Fitting a nanobody to a penicillin-binding protein

The starting design is a nanobody that lays its long CDR3 loop along an exposed strand and a neighbouring helix of its target, a penicillin-binding protein from Enterobacterales. Every structure and binding outcome here is computed, not measured.

Target sequence, possibly a single domain: MDIKISIADTCFEHLSATEYDAYVAELGARVKEVYPESSLLIVHDGDETTFTAEGFHDNEEVRIVLHELQQDVLQHGHWRS

Starting nanobody: QVQLQESGGGLVQPGGSLRLSCSASGSIGTRYYMGWYRQALGKQRELVANINSDGTINYIDSVKGRFTISRDNAKNMVYLQMNSLKPEDTAVYFCNAWSIYSGSRIVAEDYWGQGTQVTVSS

This is the structural model for those sequences.
């Protein structure tokens, strides 16, 4: 079961190196809490944040959950403190 | 490429102790989490504990006070000391490393060991 998150380059434009690391770590922790059996790859590439899920029972449902997790971590994550 | 190898599993009685070890070969980088997941028969794999590169430690509630994660950076080793073992701790335990990269198109990726069986039975 494989998850890939491609984070838009603009998401990182205003983050310090420390904020970048903390955000990625928190996002990864949240994803693996929900999908602990998954292999997770995070990249940054392109203009839009996208989500890929393969090998799950319902890959579309997983992509929807990932989008919600990413938005919640970005807006309300502990990395912002 | 990072390769992880677990050891230290076995059969113990309730109330007993085991120490799991995970060795990492290859370069894991300077920014990472290493830790332990477990999977019981018929259940989803769950986090047990992790430790990040700056020393911050997390446990799930069911193991707090009984399990201790530690790291030996000189040996590239992570340990899980499991005390007061219960039958519900029976599972395959997997070592996991999750590396975070700066200035790279690959921002983060993970690596898994093959697992080591822990069985707690009278």
């Amino acid at each position: 079961m494989d998850i890939k998150i491609s984070i838009a380059d603009t998401c990182f434009e205003h983050l310090s190196a420390t904020e970048y690391d903390a955000y990625v770590a928190e996002l990864g922790a949240r994803v693996k809490e929900v999908y602990p059996e998954s292999s997770l790859l995070i990249v940054h590439d392109g203009d839009e944040t996208t989500f890929t899920a393969e090998g799950f029972h319902d890959n579309e449902e997983v992509r929807i959950v990932l989008h919600e997790l990413q938005q919640d971590v970005l807006q309300h994550g502990h990395w912002r403190s | 490429q990072v390769q992880l190898q677990e050891s230290g599993g076995g059969l113990v009685q309730p109330g007993g102790s085991l120490r799991l070890s995970c060795s990492a070969s290859g370069s894991i980088g300077t920014r990472y989490y290493m830790g332990w997941y477990r999977q019981a028969l018929g259940k989803q794999r769950e986090l047990v504990a992790n430790i990040n590169s700056d020393g911050t430690i997390n446990y799930i509630d069911s193991v707090k006070g009984r399990f201790t994660i530690s790291r030996d950076n000189a040996k590239n080793m992570v340990y899980l000391q499991m005390n007061s073992l219960k039958p519900e701790d029976t599972a395959v335990y997997f070592c996991n490393a999750w590396s975070i990269y700066s200035g790279s198109r690959i921002v983060a990726e993970d690596y898994w060991g093959q697992g080591t069986q822990v069985t707690v039975s009278s």

Numbering runs sequentially along each chain, without an antibody scheme. CDR3 makes backbone hydrogen bonds with the target's Ile42 and His44, while the nanobody's Trp98 and Ile100 lean on the helix. The framework meets a target loop at Pro36 and Glu37. Each design below alters the parent sequence, meaning the best so far.

Design 1. The nanobody's Asp110 forms a salt bridge with the target's Lys32, touches Ser39 and hydrogen-bonds to the Leu40 backbone. Is there any binding benefit from glycine in its place? Prediction: None, it is a liability. The complex cannot be modelled reliably, probably because glycine removes the charged anchor and loosens the loop.

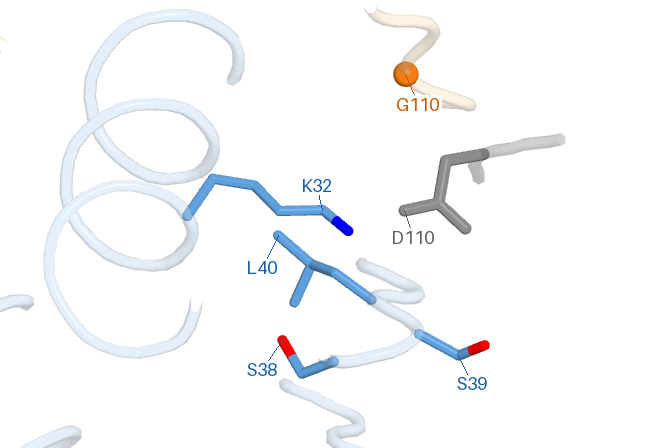
Glycine in place of Asp110 near target Lys32, Ser39 and Leu40, with the old residue gray, the new orange and the target blue. The close-ups each come from a single predicted structure, whose polar contacts are dashed; some don't hold up in repeat predictions, and the text doesn't count them.

Design 2. Tyr33 in CDR1 rests against the target's Ala25. How does a design with aspartate there fare? Prediction: It fares worse. No dependable binding arrangement emerges, and a charge may be costly beside this nonpolar spot on the helix.

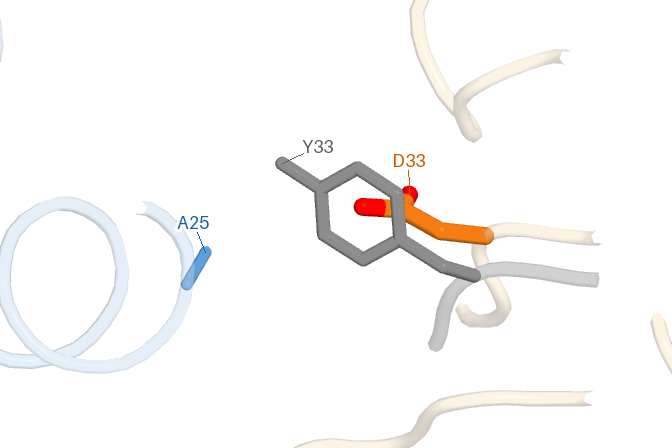
Aspartate in place of Tyr33, beside target Ala25.

Design 3. The nanobody's Ala108 touches the target's Ile42 and pairs with its backbone. Where does proline in place of Ala108 rank? Prediction: Below the parent sequence. The nanobody's placement becomes uncertain. Proline has no amide hydrogen and restricts the backbone, which likely disrupts strand pairing.

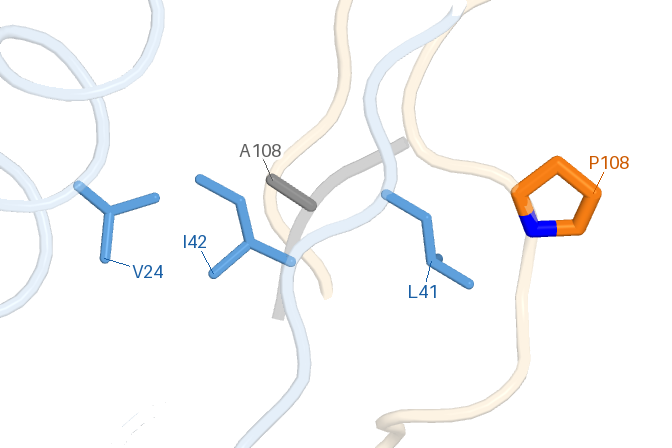
Proline in place of Ala108, overlaid on the parent's pose near target Val24, Leu41 and Ile42.

Design 4. The nanobody's Val107 also pairs with the target's Ile42, and touches Tyr20, Val24, Val43 and His44. With alanine in its place, is binding tighter, looser or the same? Prediction: Tighter. Alanine keeps the backbone bond and the contacts with Tyr20 and Ile42, although the nanobody's Arg45 and Tyr101 lose hydrogen bonds. A smaller side chain may let the strands settle together more easily. Ala107 joins the parent sequence.

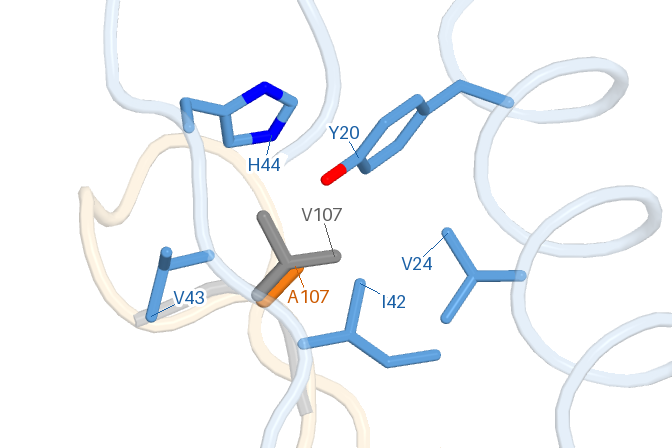
Alanine in place of Val107, among target Tyr20, Val24, Ile42 and His44.

Design 5. In CDR3, Ile100 touches the target's Val24 and Ala25, Ser102 hydrogen-bonds to its Asp21, and Ile106 grazes its strand. Does binding gain from tyrosine, lysine and alanine in their respective places? Prediction: No, it suffers badly. There is no trustworthy model of the contacts. Tyrosine might crowd the helix, but no single substitution can be blamed.

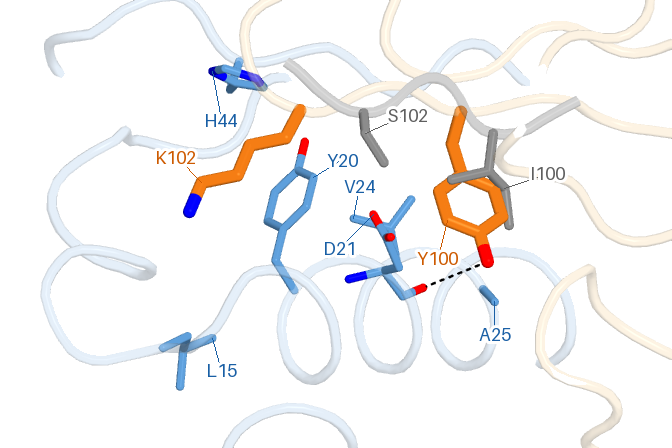
Tyrosine and lysine in place of Ile100 and Ser102, near target Asp21, Val24 and Ala25.

Design 6. Asn52 in CDR2 makes no lasting contact with the target. How does tyrosine in its place compare with the parent sequence? Prediction: It fares worse. Tyrosine finds no consistent partner either, so the contacts do not explain the loss.

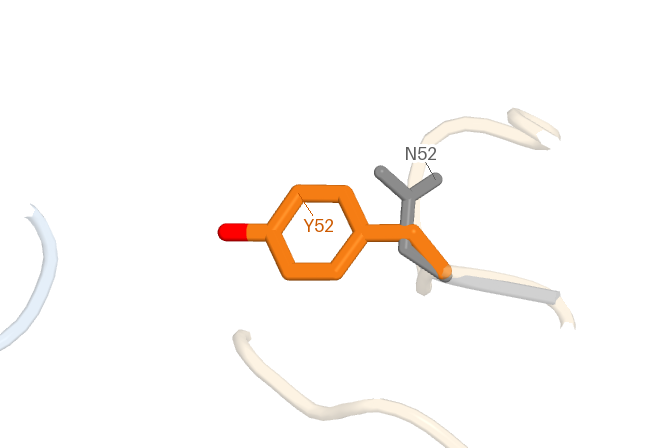
Tyrosine in place of Asn52, with the parent overlaid on the new pose and no target residue close enough to draw.

Design 7. The nanobody's Glu109 brushes the target's Leu40 and Leu41. How does glutamine in its place rank? Prediction: Below the parent sequence. Glutamine settles against Leu41, while framework contacts shift: Gln39 and Gln44 engage the target, Tyr37 loses its contact and Trp112 loses a hydrogen bond. That mixed exchange offers no clear cause.

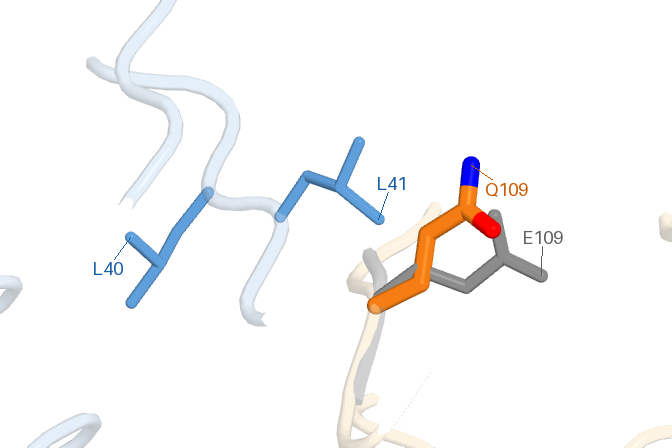
Glutamine in place of Glu109, beside target Leu40 and Leu41.

Design 8. The nanobody's Ile100 and Ser102 meet the helix, and Glu109 skims the strand. What is the verdict on leucine, threonine and leucine in their respective places? Prediction: Looser binding. The helix contacts survive and Leu109 lies against the target's Leu41, so the contacts leave this decline unexplained.

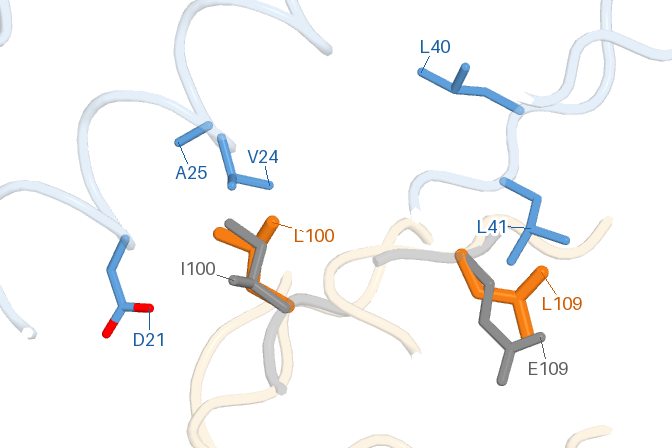
Leucines in place of Ile100 and Glu109, near target Val24, Ala25 and Leu41.

Design 9. The nanobody's Asp110 still engages the target's Lys32, Ser39 and Leu40. Is there any benefit from asparagine in its place? Prediction: None, it is a severe liability. No reliable complex results. Asparagine is similar in size but neutral, which, together with the glycine result, suggests that the carboxylate itself matters.

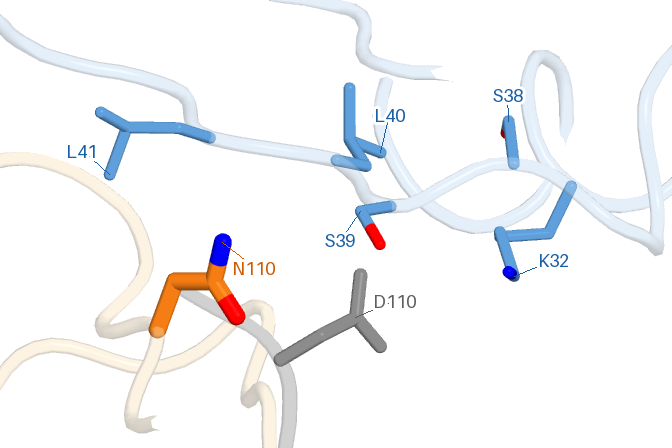
Asparagine in place of Asp110, near target Lys32, Ser39 and Leu40.

Design 10. In CDR3, Ile100 meets the helix, Ile106 grazes the strand, and Ala107 touches the target's Tyr20 and Ile42. How does methionine at 100 with phenylalanine at both 106 and 107 fare? Prediction: Far worse. The binding arrangement is unresolved. Crowding at 107 is plausible, though the substitutions cannot be separated.

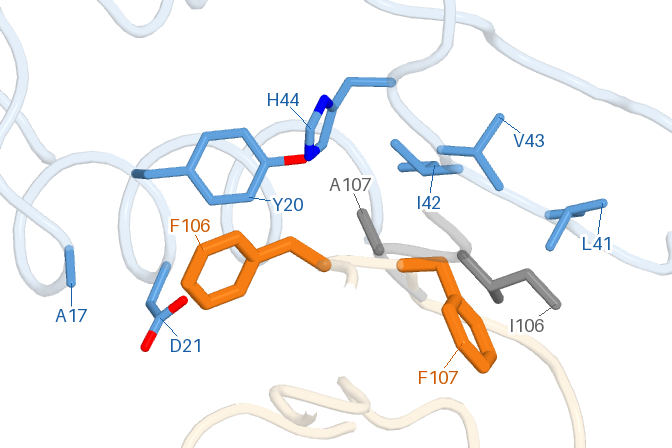
Phenylalanines in place of Ile106 and Ala107, near target Tyr20, Leu41, Ile42 and His44.

Design 11. The nanobody's Ala107 sits between the target's Tyr20 and Ile42. Where does tyrosine in its place rank? Prediction: Below the parent sequence. Tyrosine keeps the backbone pairing, recovers valine's wider contacts and adds hydrogen bonds to the target's Tyr20 and His44. Accommodating a large side chain here seems to cost more than those contacts repay.

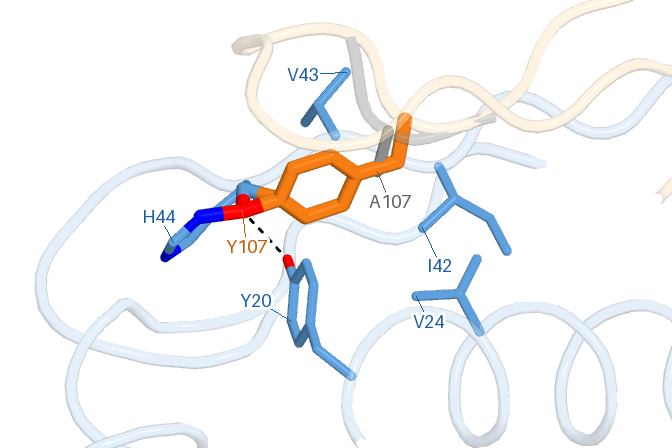
Tyrosine in place of Ala107, among target Tyr20, Val24, Ile42 and His44.

Design 12. Ser53 in CDR2 has no stable partner on the target. Does aspartate in its place tighten binding, loosen it or leave it the same? Prediction: About the same. Aspartate also stays clear, which probably explains the tolerance, although the nanobody's Arg31 no longer rests on the target's Asp21. The parent sequence keeps serine.

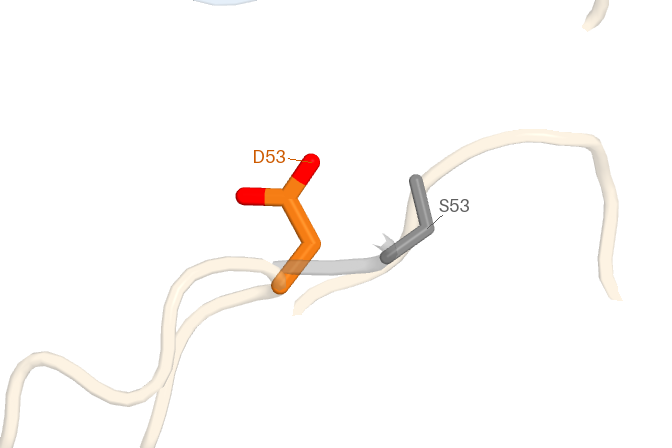
Aspartate in place of Ser53, with no target residue close enough to draw.

Design 13. The nanobody's Trp98 spans the target's Val24, Gly28, Lys32, Leu40 and Ile42, and hydrogen-bonds to the Leu40 backbone. Does valine in its place help binding? Prediction: No real benefit or harm. Valine only grazes Lys32, but the nanobody's Tyr33 gains hydrogen bonds to the target backbone at Gly28 and Ala29, perhaps compensating. Tryptophan stays.

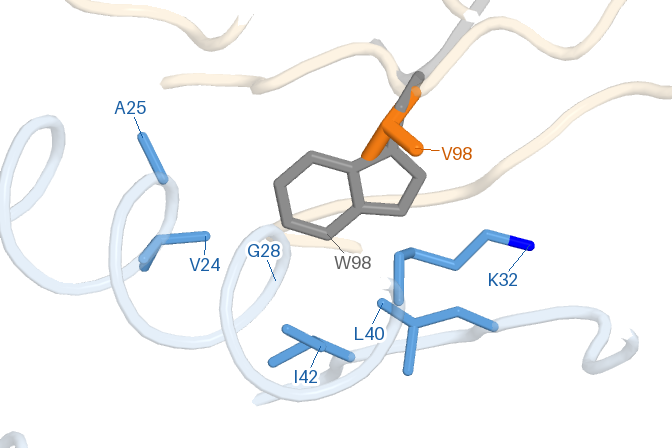
Valine in place of Trp98, near target Val24, Gly28, Lys32, Leu40 and Ile42.

Design 14. The nanobody's Tyr33 now just brushes the target's Ala25, Ala108 pairs with and touches its Ile42, and Glu109 skims its strand. How do isoleucine, glycine and glutamine fare in their respective places? Prediction: Better. Ile33 makes no regular contact, Gly108 keeps only the backbone bond, and Gln109 rests on the target's Leu41. Glutamine alone is unfavorable, so the gain presumably depends on one or both of its companions. All three enter the parent sequence.

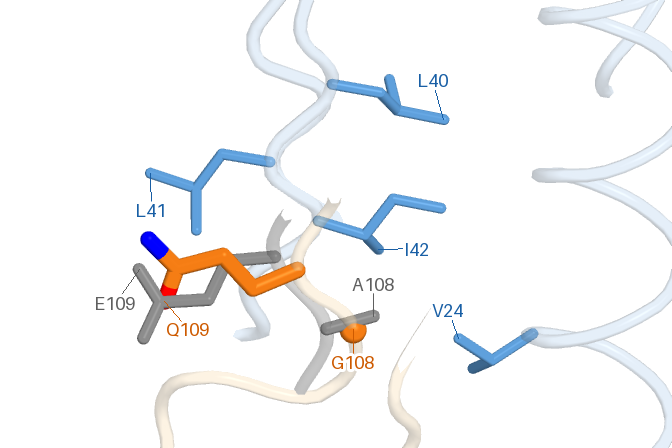
Glycine and glutamine in place of Ala108 and Glu109, along target Leu40, Leu41 and Ile42.

Design 15. The nanobody's Arg31 touches the target's Asp21, while the backbones of Ser104 and Gly108 bond to its His44 and Ile42. What is the verdict on threonine at both 31 and 104 with glutamine at 108? Prediction: Much looser binding. Thr31 loses contact and Thr104 keeps its bond. Gln108 adds contacts with the target's Leu40 and Ile42, but the nanobody's Trp98 comes off Ile42. Crowding there, the loss of arginine, or both could be responsible.

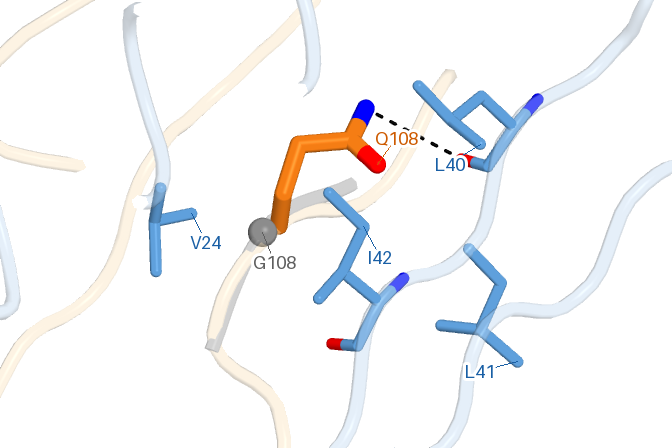
Glutamine in place of Gly108, near target Val24, Leu40 and Ile42.

Design 16. The nanobody's Ser102 hydrogen-bonds to the target's Asp21. Is binding tighter, looser or the same with arginine in its place? Prediction: Much tighter. Arginine forms a salt bridge with Asp21 and lies along the target's Ala17 and Tyr20. The nanobody's Arg31 also gains a salt bridge to Asp21, and its Tyr101 and Ile106 pick up contacts. A long side chain with a positive tip likely suits this acidic stretch of helix. Arg102 is kept.

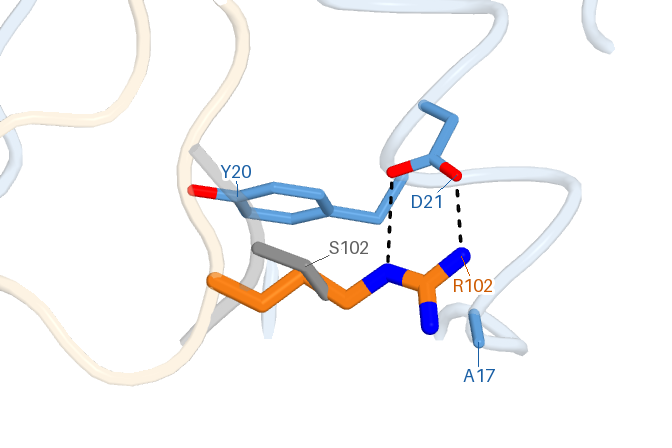
Arginine in place of Ser102, beside target Ala17, Tyr20 and Asp21.

The best design overall is design 16, carrying Ile33, Arg102, Ala107, Gly108 and Gln109. Its interface is modelled with confidence, and it is predicted to bind far better than the starting design.

Final nanobody: QVQLQESGGGLVQPGGSLRLSCSASGSIGTRYIMGWYRQALGKQRELVANINSDGTINYIDSVKGRFTISRDNAKNMVYLQMNSLKPEDTAVYFCNAWSIYRGSRIAGQDYWGQGTQVTVSS

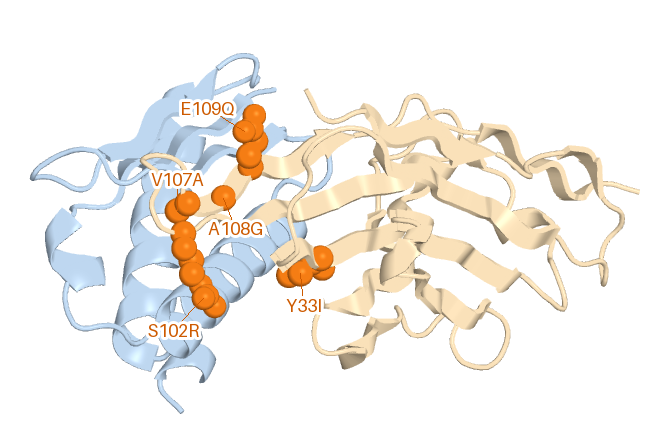
The final complex, with the target pale blue, the nanobody pale orange and side chains that differ from the start as orange spheres.

The predictions favor a CDR3 that pairs its backbone with the target's Leu40, Ile42 and His44, using small residues in the middle of that stretch. Alanine outranks valine and tyrosine at nanobody position 107, and glycine fits at 108, though its own contribution is not isolated. The nanobody's Trp98 and Ile100 cover the nonpolar face of the helix, with valine tolerated at 98.

Around that core, they favor charged nanobody residues: arginine at 102, facing the target's Asp21 alongside Arg31, and aspartate at 110. In the final model that aspartate holds the target's Ser39 and Leu40 without the earlier Lys32 salt bridge, so its value may extend beyond charge pairing. The predictions argue against neutralizing position 110, bulk at 107, proline at 108, aspartate at 33 and tyrosine at 52, and against adding contacts without regard to fit.